Mutating a helical minibinder against a Moraxella phage tail assembly protein

The target is a phage tail assembly protein from Moraxella, possibly just one domain of it.

Target sequence: MTALVTPSTKTITLEHGVKLGDNIITQITITKPLVSHLKGVSLTKLIDMQLDEVAKIIPRVTSPMIPQQAFDTIEFTDFLHLCGEILGFLTNAATEATPDE

Starting binder: MSALERFYRLLLEARRLAKRVGDRKTFEQVSLMLYIVEKARRNGEENSFGARIMIRIHERKVRRMLRRMSQ

The starting design, a 71-residue minibinder, rests mainly on its second helix. At the center, its Leu32 nestles among target Met49, Leu51, Leu80, Cys83 and Leu87, flanked by binder Ser31, Met33, Tyr35 and Ile36. At the edges, binder Gln29 and Lys61 pair with target Asp48, and binder Lys39 with target Glu85. All structures here are predictions, and every effect on binding is computed from them, not measured.

Each trial mutates the parent, meaning the best binder so far, and is compared with it.

Trial 1. F27H changes a helix 2 ring that lies against target Phe76, and F49L changes a helix 3 ring that grazes target Ala94 and Glu101. The pair underperforms in silico. His27 still meets target Phe76, while Leu49 brushes target Thr95. A more polar ring may suit that hydrophobic partner less well, but the contacts hardly explain the loss.

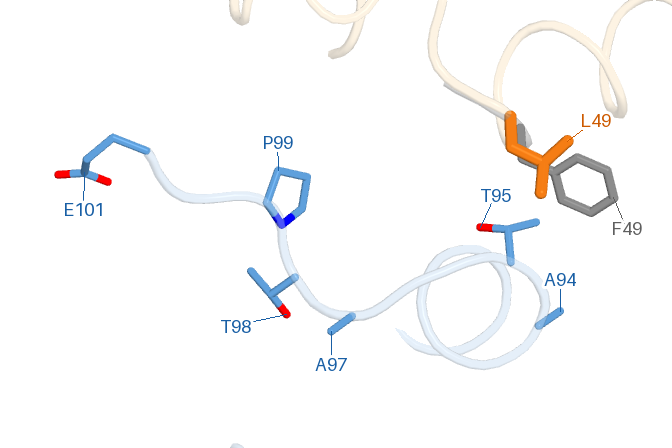
F49L near target Ala94, Thr95 and Glu101, with the old side chain gray, the new one orange and target residues blue. Throughout, dashed lines are the polar contacts of just the one model drawn; the discussion ignores those that don't recur across predictions.

Trial 2. F27W, Q29R, S31Y and K39I all fall in helix 2. Binder Phe27 and Ser31 touch target Phe76, Gln29 hydrogen-bonds to target Asp48, and Lys39 forms a salt bridge with target Glu85. In silico, the variant underperforms badly and cannot be placed reliably. Crowding around target Phe76 and the missing salt bridge are both plausible causes.

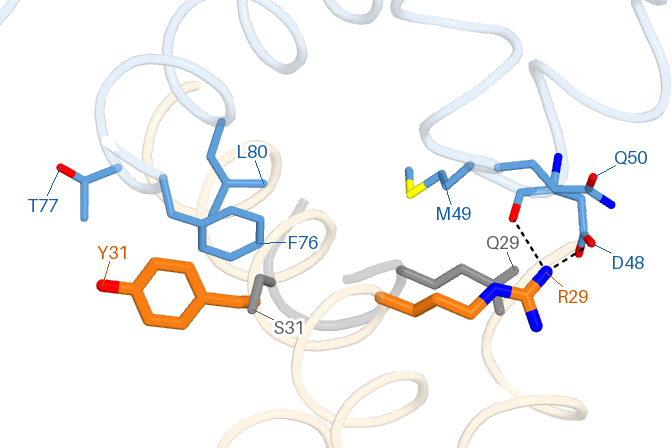
Q29R and S31Y with target Asp48, Met49, Phe76 and Leu80.

Trial 3. Q29R replaces the hydrogen-bonding partner of target Asp48, and R41L alters a helix 2 residue with no lasting target contact. The variant matches the parent in silico, and the parent stays. Arg29 keeps the backbone hydrogen bond, adds a salt bridge to target Asp48 and leans on target Met49 and Gln50, while Leu41 makes no steady contact. Extra contacts need not bring a predicted gain.

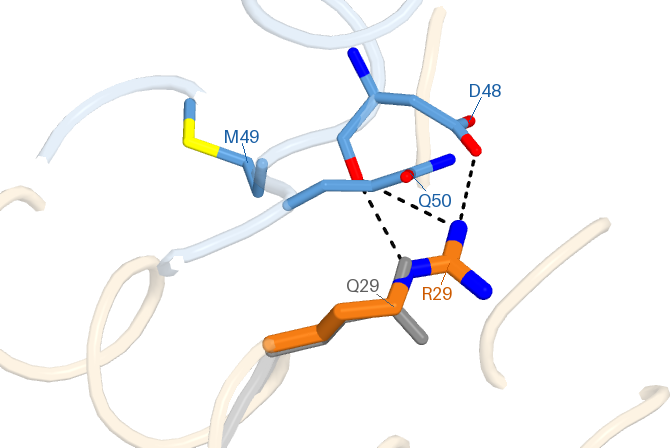
Q29R beside target Asp48, Met49 and Gln50.

Trial 4. M33W enlarges a residue resting on target Met49. It comes with F49K and I53E, at helix 3 positions with little or no target contact. This set underperforms by a wide margin in silico. Trp33 packs against target Met49 and bonds to its backbone, but binder Gln29 trades its bonds to target Asp48 for backbone bonds nearby, and binder Glu28 leaves target Leu51. The bulky indole may be displacing this edge of the interface.

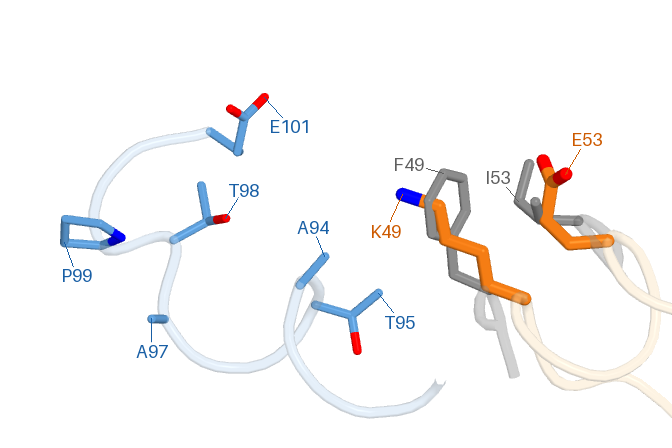
F49K and I53E with target Ala94, Thr95 and Glu101.

Trial 5. L32M changes the central leucine, and Y35L replaces a ring that covers target His81 and Gly84 and hydrogen-bonds to target Glu85. The result underperforms severely in silico. No dependable binding mode emerges. Both replacements are hydrophobic, so shape or the tyrosine's hydrogen bond probably matters too.

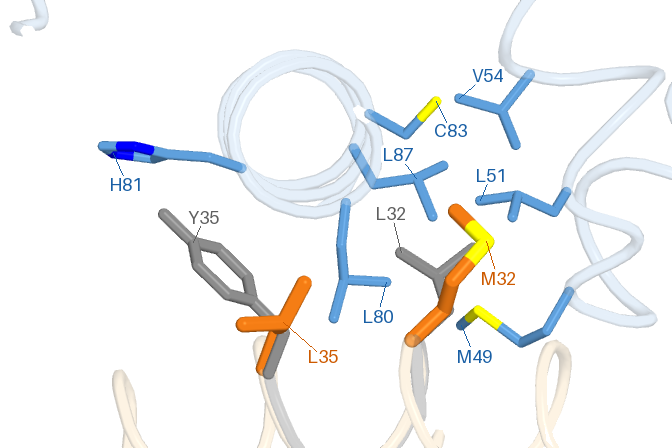
L32M and Y35L overlaid on the parent's pose, with target Met49, Leu51, Leu80 and His81.

Trial 6. Q29M, M33V, Y35F and K39L alter the binder's contacts with target Asp48 (Gln29), Met49 (Met33) and Glu85 (Tyr35 and Lys39). Together they greatly underperform in silico, leaving the pose uncertain. Phenylalanine lacks the hydroxyl and leucine the charge, so target Glu85 would lose both partners, a likely part of the cost.

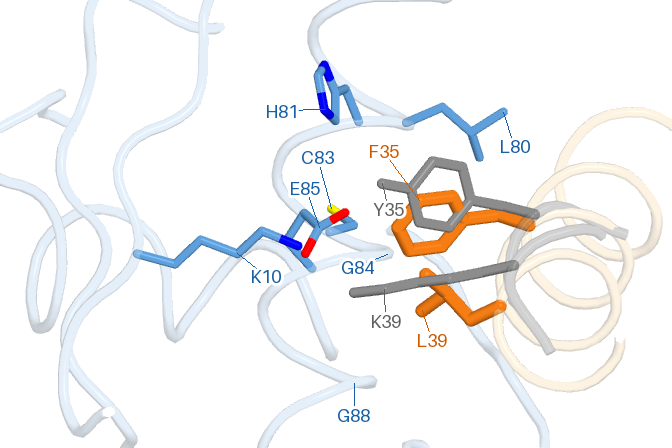
Y35F and K39L overlaid on the parent's pose, near target Lys10, His81 and Glu85.

Trial 7. Y8H changes a helix 1 residue outside the interface, Q29R revisits target Asp48, and I36F replaces a side chain touching target Met49 and Leu87. The variant outperforms the parent in silico, and all three mutations carry forward. Arg29 bonds to the backbone of target Asp48, and Phe36 keeps the isoleucine's contacts while also covering target Gly84 and Gly88. Glycines leave a flat patch on a helix that suits a ring. Since Q29R brought no gain in trial 3, Phe36 is the likeliest contributor, though it is not tested alone.

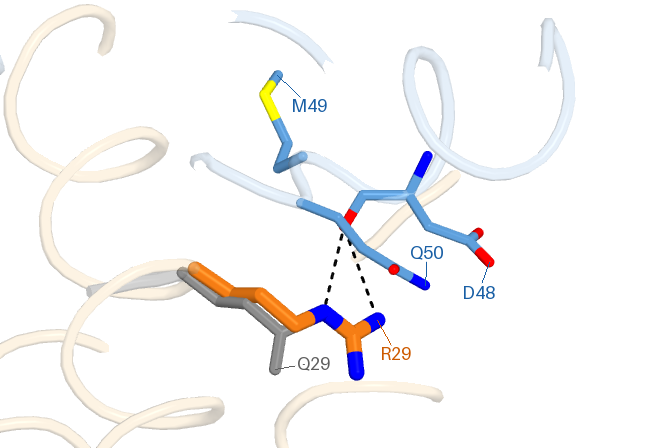
Q29R with target Asp48, Met49 and Gln50.

Trial 8. F36Y adds a hydroxyl to the ring over the target's glycines. In helix 3, H58R replaces a hydrogen-bond partner of the target Ile47 backbone, and K61L replaces a salt-bridge partner of target Asp48. In silico this underperforms heavily, with no trustworthy pose. The hydroxyl may lack room, or the helix 3 polar links may be missed.

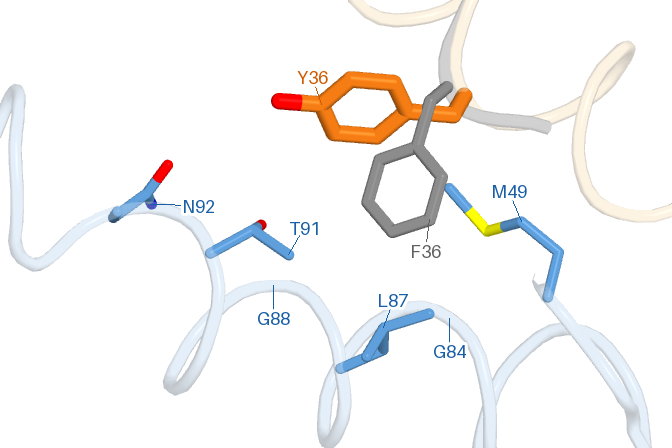
F36Y overlaid on the parent's pose, by target Met49, Gly84, Leu87 and Gly88.

Trial 9. F27E, Y35R and F36D swap rings for charges opposite target Phe76, His81 and Leu87, respectively, while H58M changes the partner of the target Ile47 backbone. The combination falls far short, underperforming in silico with no settled placement. Burying charges on a largely nonpolar surface means stripping away their water, which probably contributes.

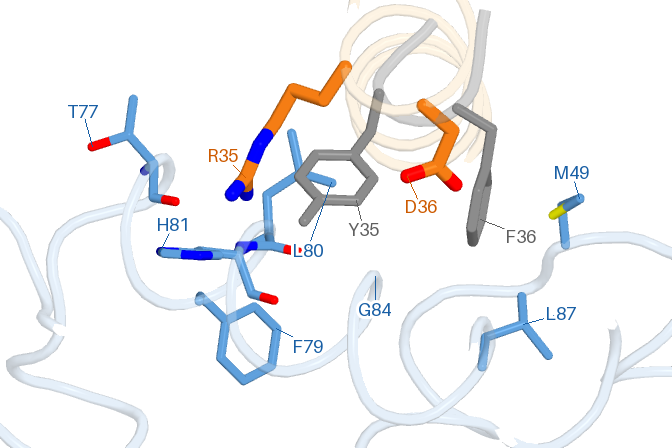
F36D and Y35R overlaid on the parent's pose, with target Met49, His81, Gly84 and Leu87.

Trial 10. L32N and F36L change two residues that share target Met49 and Leu87, and K61F replaces the lysine paired with target Asp48. The design underperforms sharply in silico, and its position is unresolved. An amide in the hydrophobic center, with few hydrogen-bond partners available, is a reasonable suspect.

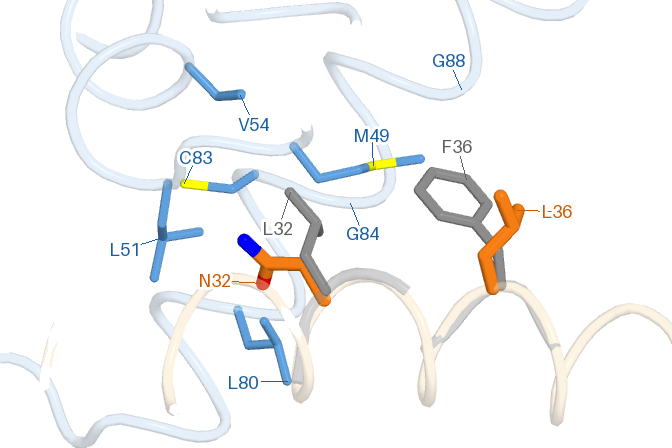
L32N and F36L overlaid on the parent's pose, among target Met49, Leu51, Leu80 and Gly84.

Trial 11. R29E reverses the charge beside target Asp48, F36L shrinks the residue over the target's glycines, and F49Y alters a position with no steady contact. These underperform in silico. Glu29 loses the backbone bond to target Asp48, Leu36 keeps target Met49 and Leu87 but uncovers both glycines, and Tyr49 only skims target Thr95. Charge repulsion and reduced coverage could each play a part.

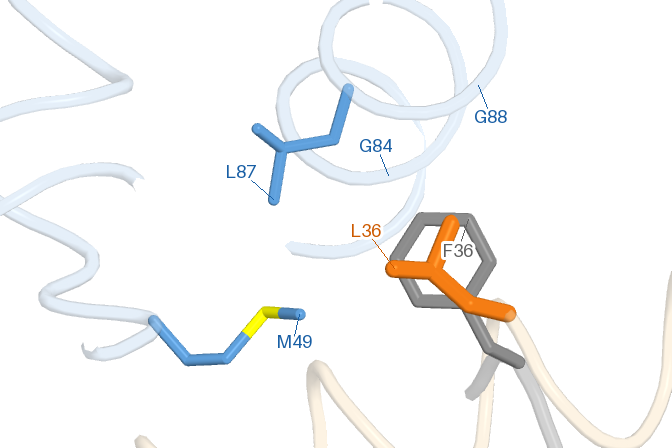
F36L with target Met49, Gly84, Leu87 and Gly88.

Trial 12. E28R changes a residue lying on target Leu51 near Asp52, L32R changes the central leucine, and I57T changes one that grazes target Ile47. The variant underperforms markedly in silico and finds no convincing pose. Arg28 might complement target Asp52, but Arg32 would probably bury a charge among hydrophobic side chains.

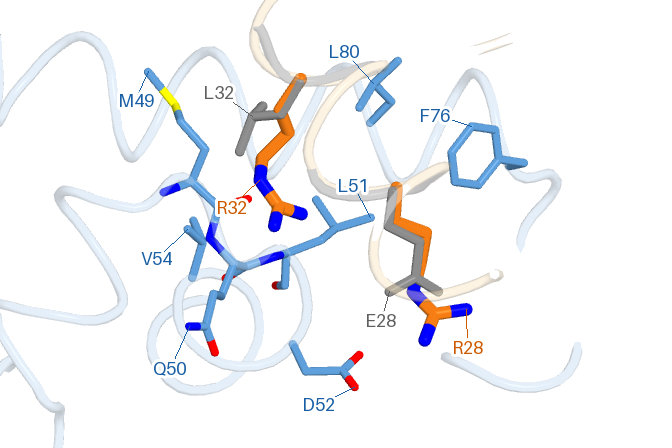
L32R and E28R overlaid on the parent's pose, with target Met49, Leu51, Asp52 and Leu80.

Trial 13. F49A trims a helix 3 ring with no steady target contact, and I57R lengthens the residue grazing target Ile47. In silico the pair outperforms the parent, so both are kept. Arg57 now packs on target Ile47, presumably through its long aliphatic stem, although binder Arg29 slips off target Met49. Ala49 makes no lasting contact, and its share of the gain is unknown.

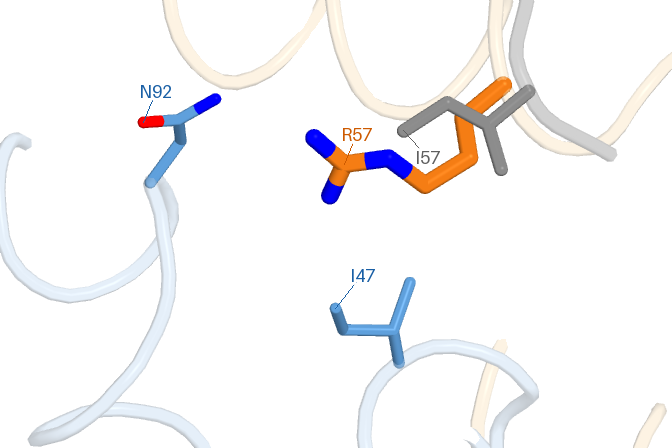
I57R near target Ile47 and Asn92.

Trial 14. E28D shortens the acid on target Leu51, and K39R changes the partner of target Glu85. A40L and E45Q alter helix 2 and loop residues outside the interface. The set underperforms substantially in silico. Asp28 and Arg39 keep the packing and salt bridge, binder Arg29 gains packing on target Asp48, and binder Tyr35 stops packing on target Glu85. These small shifts do not explain so large a drop.

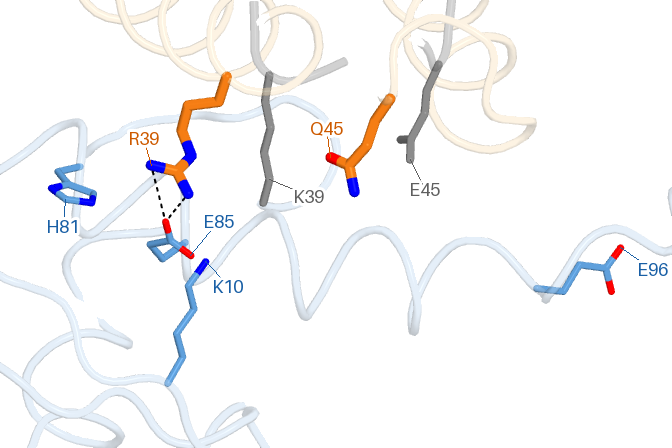
K39R and E45Q with target Lys10, Glu85 and Glu96.

Trial 15. K25I and R29G replace helix 2 residues salt-bridged to target Asp52 and Asp48, respectively, and H58F replaces one touching target Met49. This variant underperforms drastically in silico, with no reliable complex. Losing two charge pairs is a likely cause, and glycine may also loosen the helix.

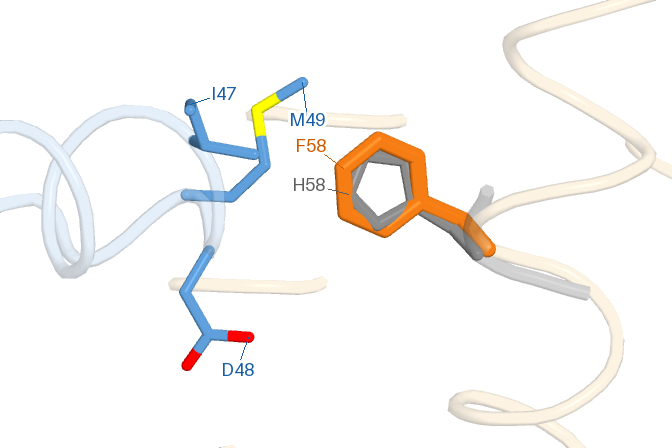
H58F overlaid on the parent's pose, beside target Ile47, Asp48 and Met49.

Trial 16. F36N replaces the ring over the target's glycines, and G50F adds a ring in helix 3 where the binder just reaches target Thr95. In silico, the two underperform by a long way. Phe50 gains packing on target Thr91, but Asn36 makes only faint contact with target Met49, Gly84 and Leu87. A peripheral contact apparently cannot make up for an underfilled center.

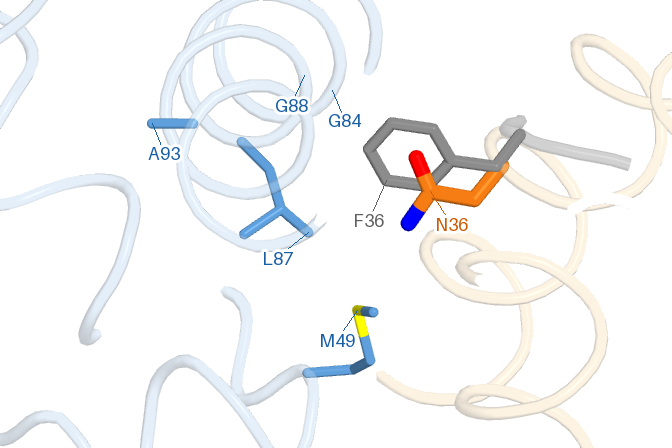
F36N with target Met49, Gly84, Leu87 and Gly88.

Trial 17. L32K changes the leucine amid target Met49, Leu51, Leu80 and Leu87, and A40N changes a residue outside the interface. The pair underperforms steeply in silico, and no clear pose remains. A buried charge is the probable problem. Every variant replacing Leu32 has now lost its pose, though each carried other mutations.

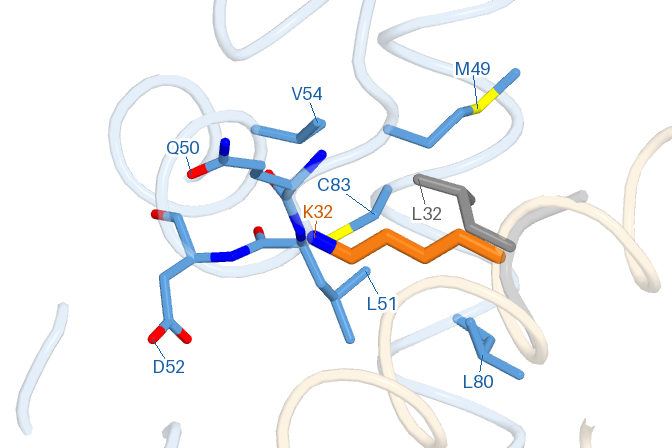
L32K overlaid on the parent's pose, among target Met49, Leu51, Leu80 and Cys83.

Trial 18. E28D again shortens the acid on target Leu51, joined by R15Q in helix 1 and I53E and R60E in helix 3, none of which steadily touches the target. The variant outperforms in silico and becomes the parent. Asp28 still touches target Leu51 near Asp52, and the others remain clear, so contacts do not account for the gain. E28D and I53E each appeared in a much poorer variant, which suggests that the accompanying mutations matter.

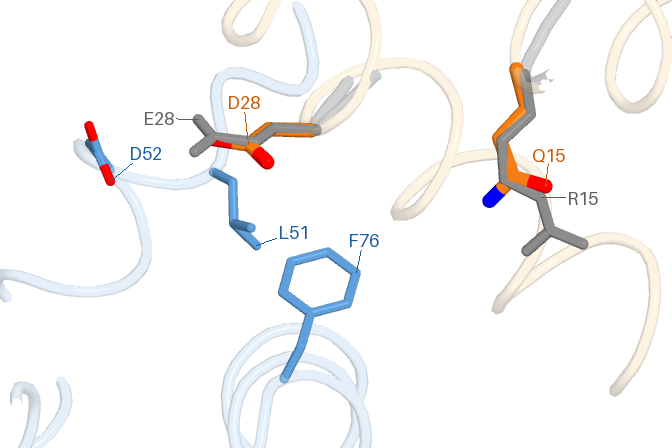
E28D and R15Q with target Leu51, Asp52 and Phe76.

Trial 19. F36R replaces the ring over the target's glycines, and E45A changes a loop residue with no steady contact. The parent stays, as the variant underperforms in silico. Arg36 keeps target Met49 and Leu87 and hydrogen-bonds to target Thr91, but leaves both glycines, while Ala45 grazes target Ala97. Binder Leu32 and His58 regain contacts with target Cys83 and Ile47. The arginine's stem seems only a partial substitute for a flat ring.

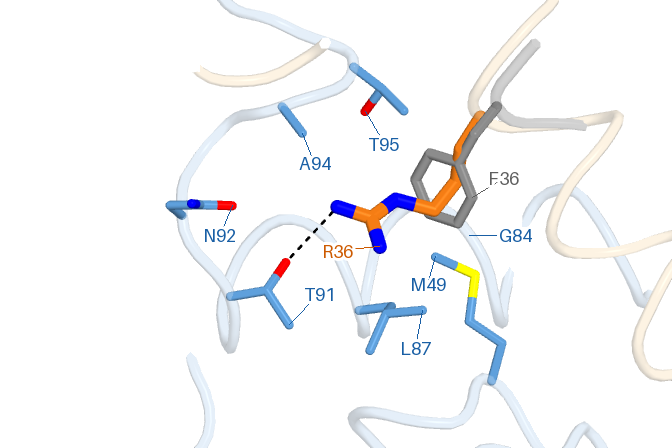
F36R with target Met49, Gly84, Leu87 and Thr91.

The best design overall comes from trial 18 and carries Y8H, R15Q, E28D, Q29R, I36F, F49A, I53E, I57R and R60E. It far outperforms the starting design in silico, with a confidently predicted interface.

Final binder: MSALERFHRLLLEAQRLAKRVGDRKTFDRVSLMLYFVEKARRNGEENSAGAREMIRRHEEKVRRMLRRMSQ

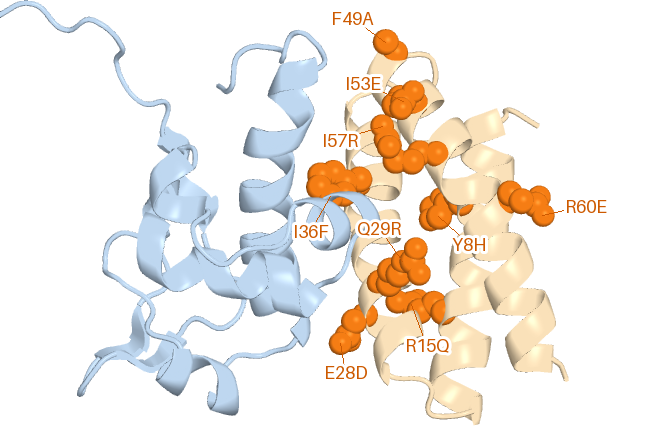
The final complex, with the target pale blue, the binder pale orange and side chains that differ from the start as orange spheres.

For this target, the predictions favor a helix with a hydrophobic center and polar edges. Binder Leu32 fills the patch formed by target Met49, Leu51, Leu80 and Leu87, with Met33 alongside. Phe36 lies across target Gly84 and Gly88, while Phe27 and the small Ser31 meet target Phe76. Tyr35 provides a ring for packing and a hydroxyl for target Glu85. At the edges, the predictions favor positive side chains facing acids, with binder Lys39 at target Glu85 and binder Arg29 and Lys61 at target Asp48, as well as a long side chain at binder position 57 to reach target Ile47.

They disfavor polar or charged residues at binder positions 32 and 36, extra bulk at 31 and 33, and removal of the edge salt bridges. Because every trial combines mutations, each of these preferences is an inference.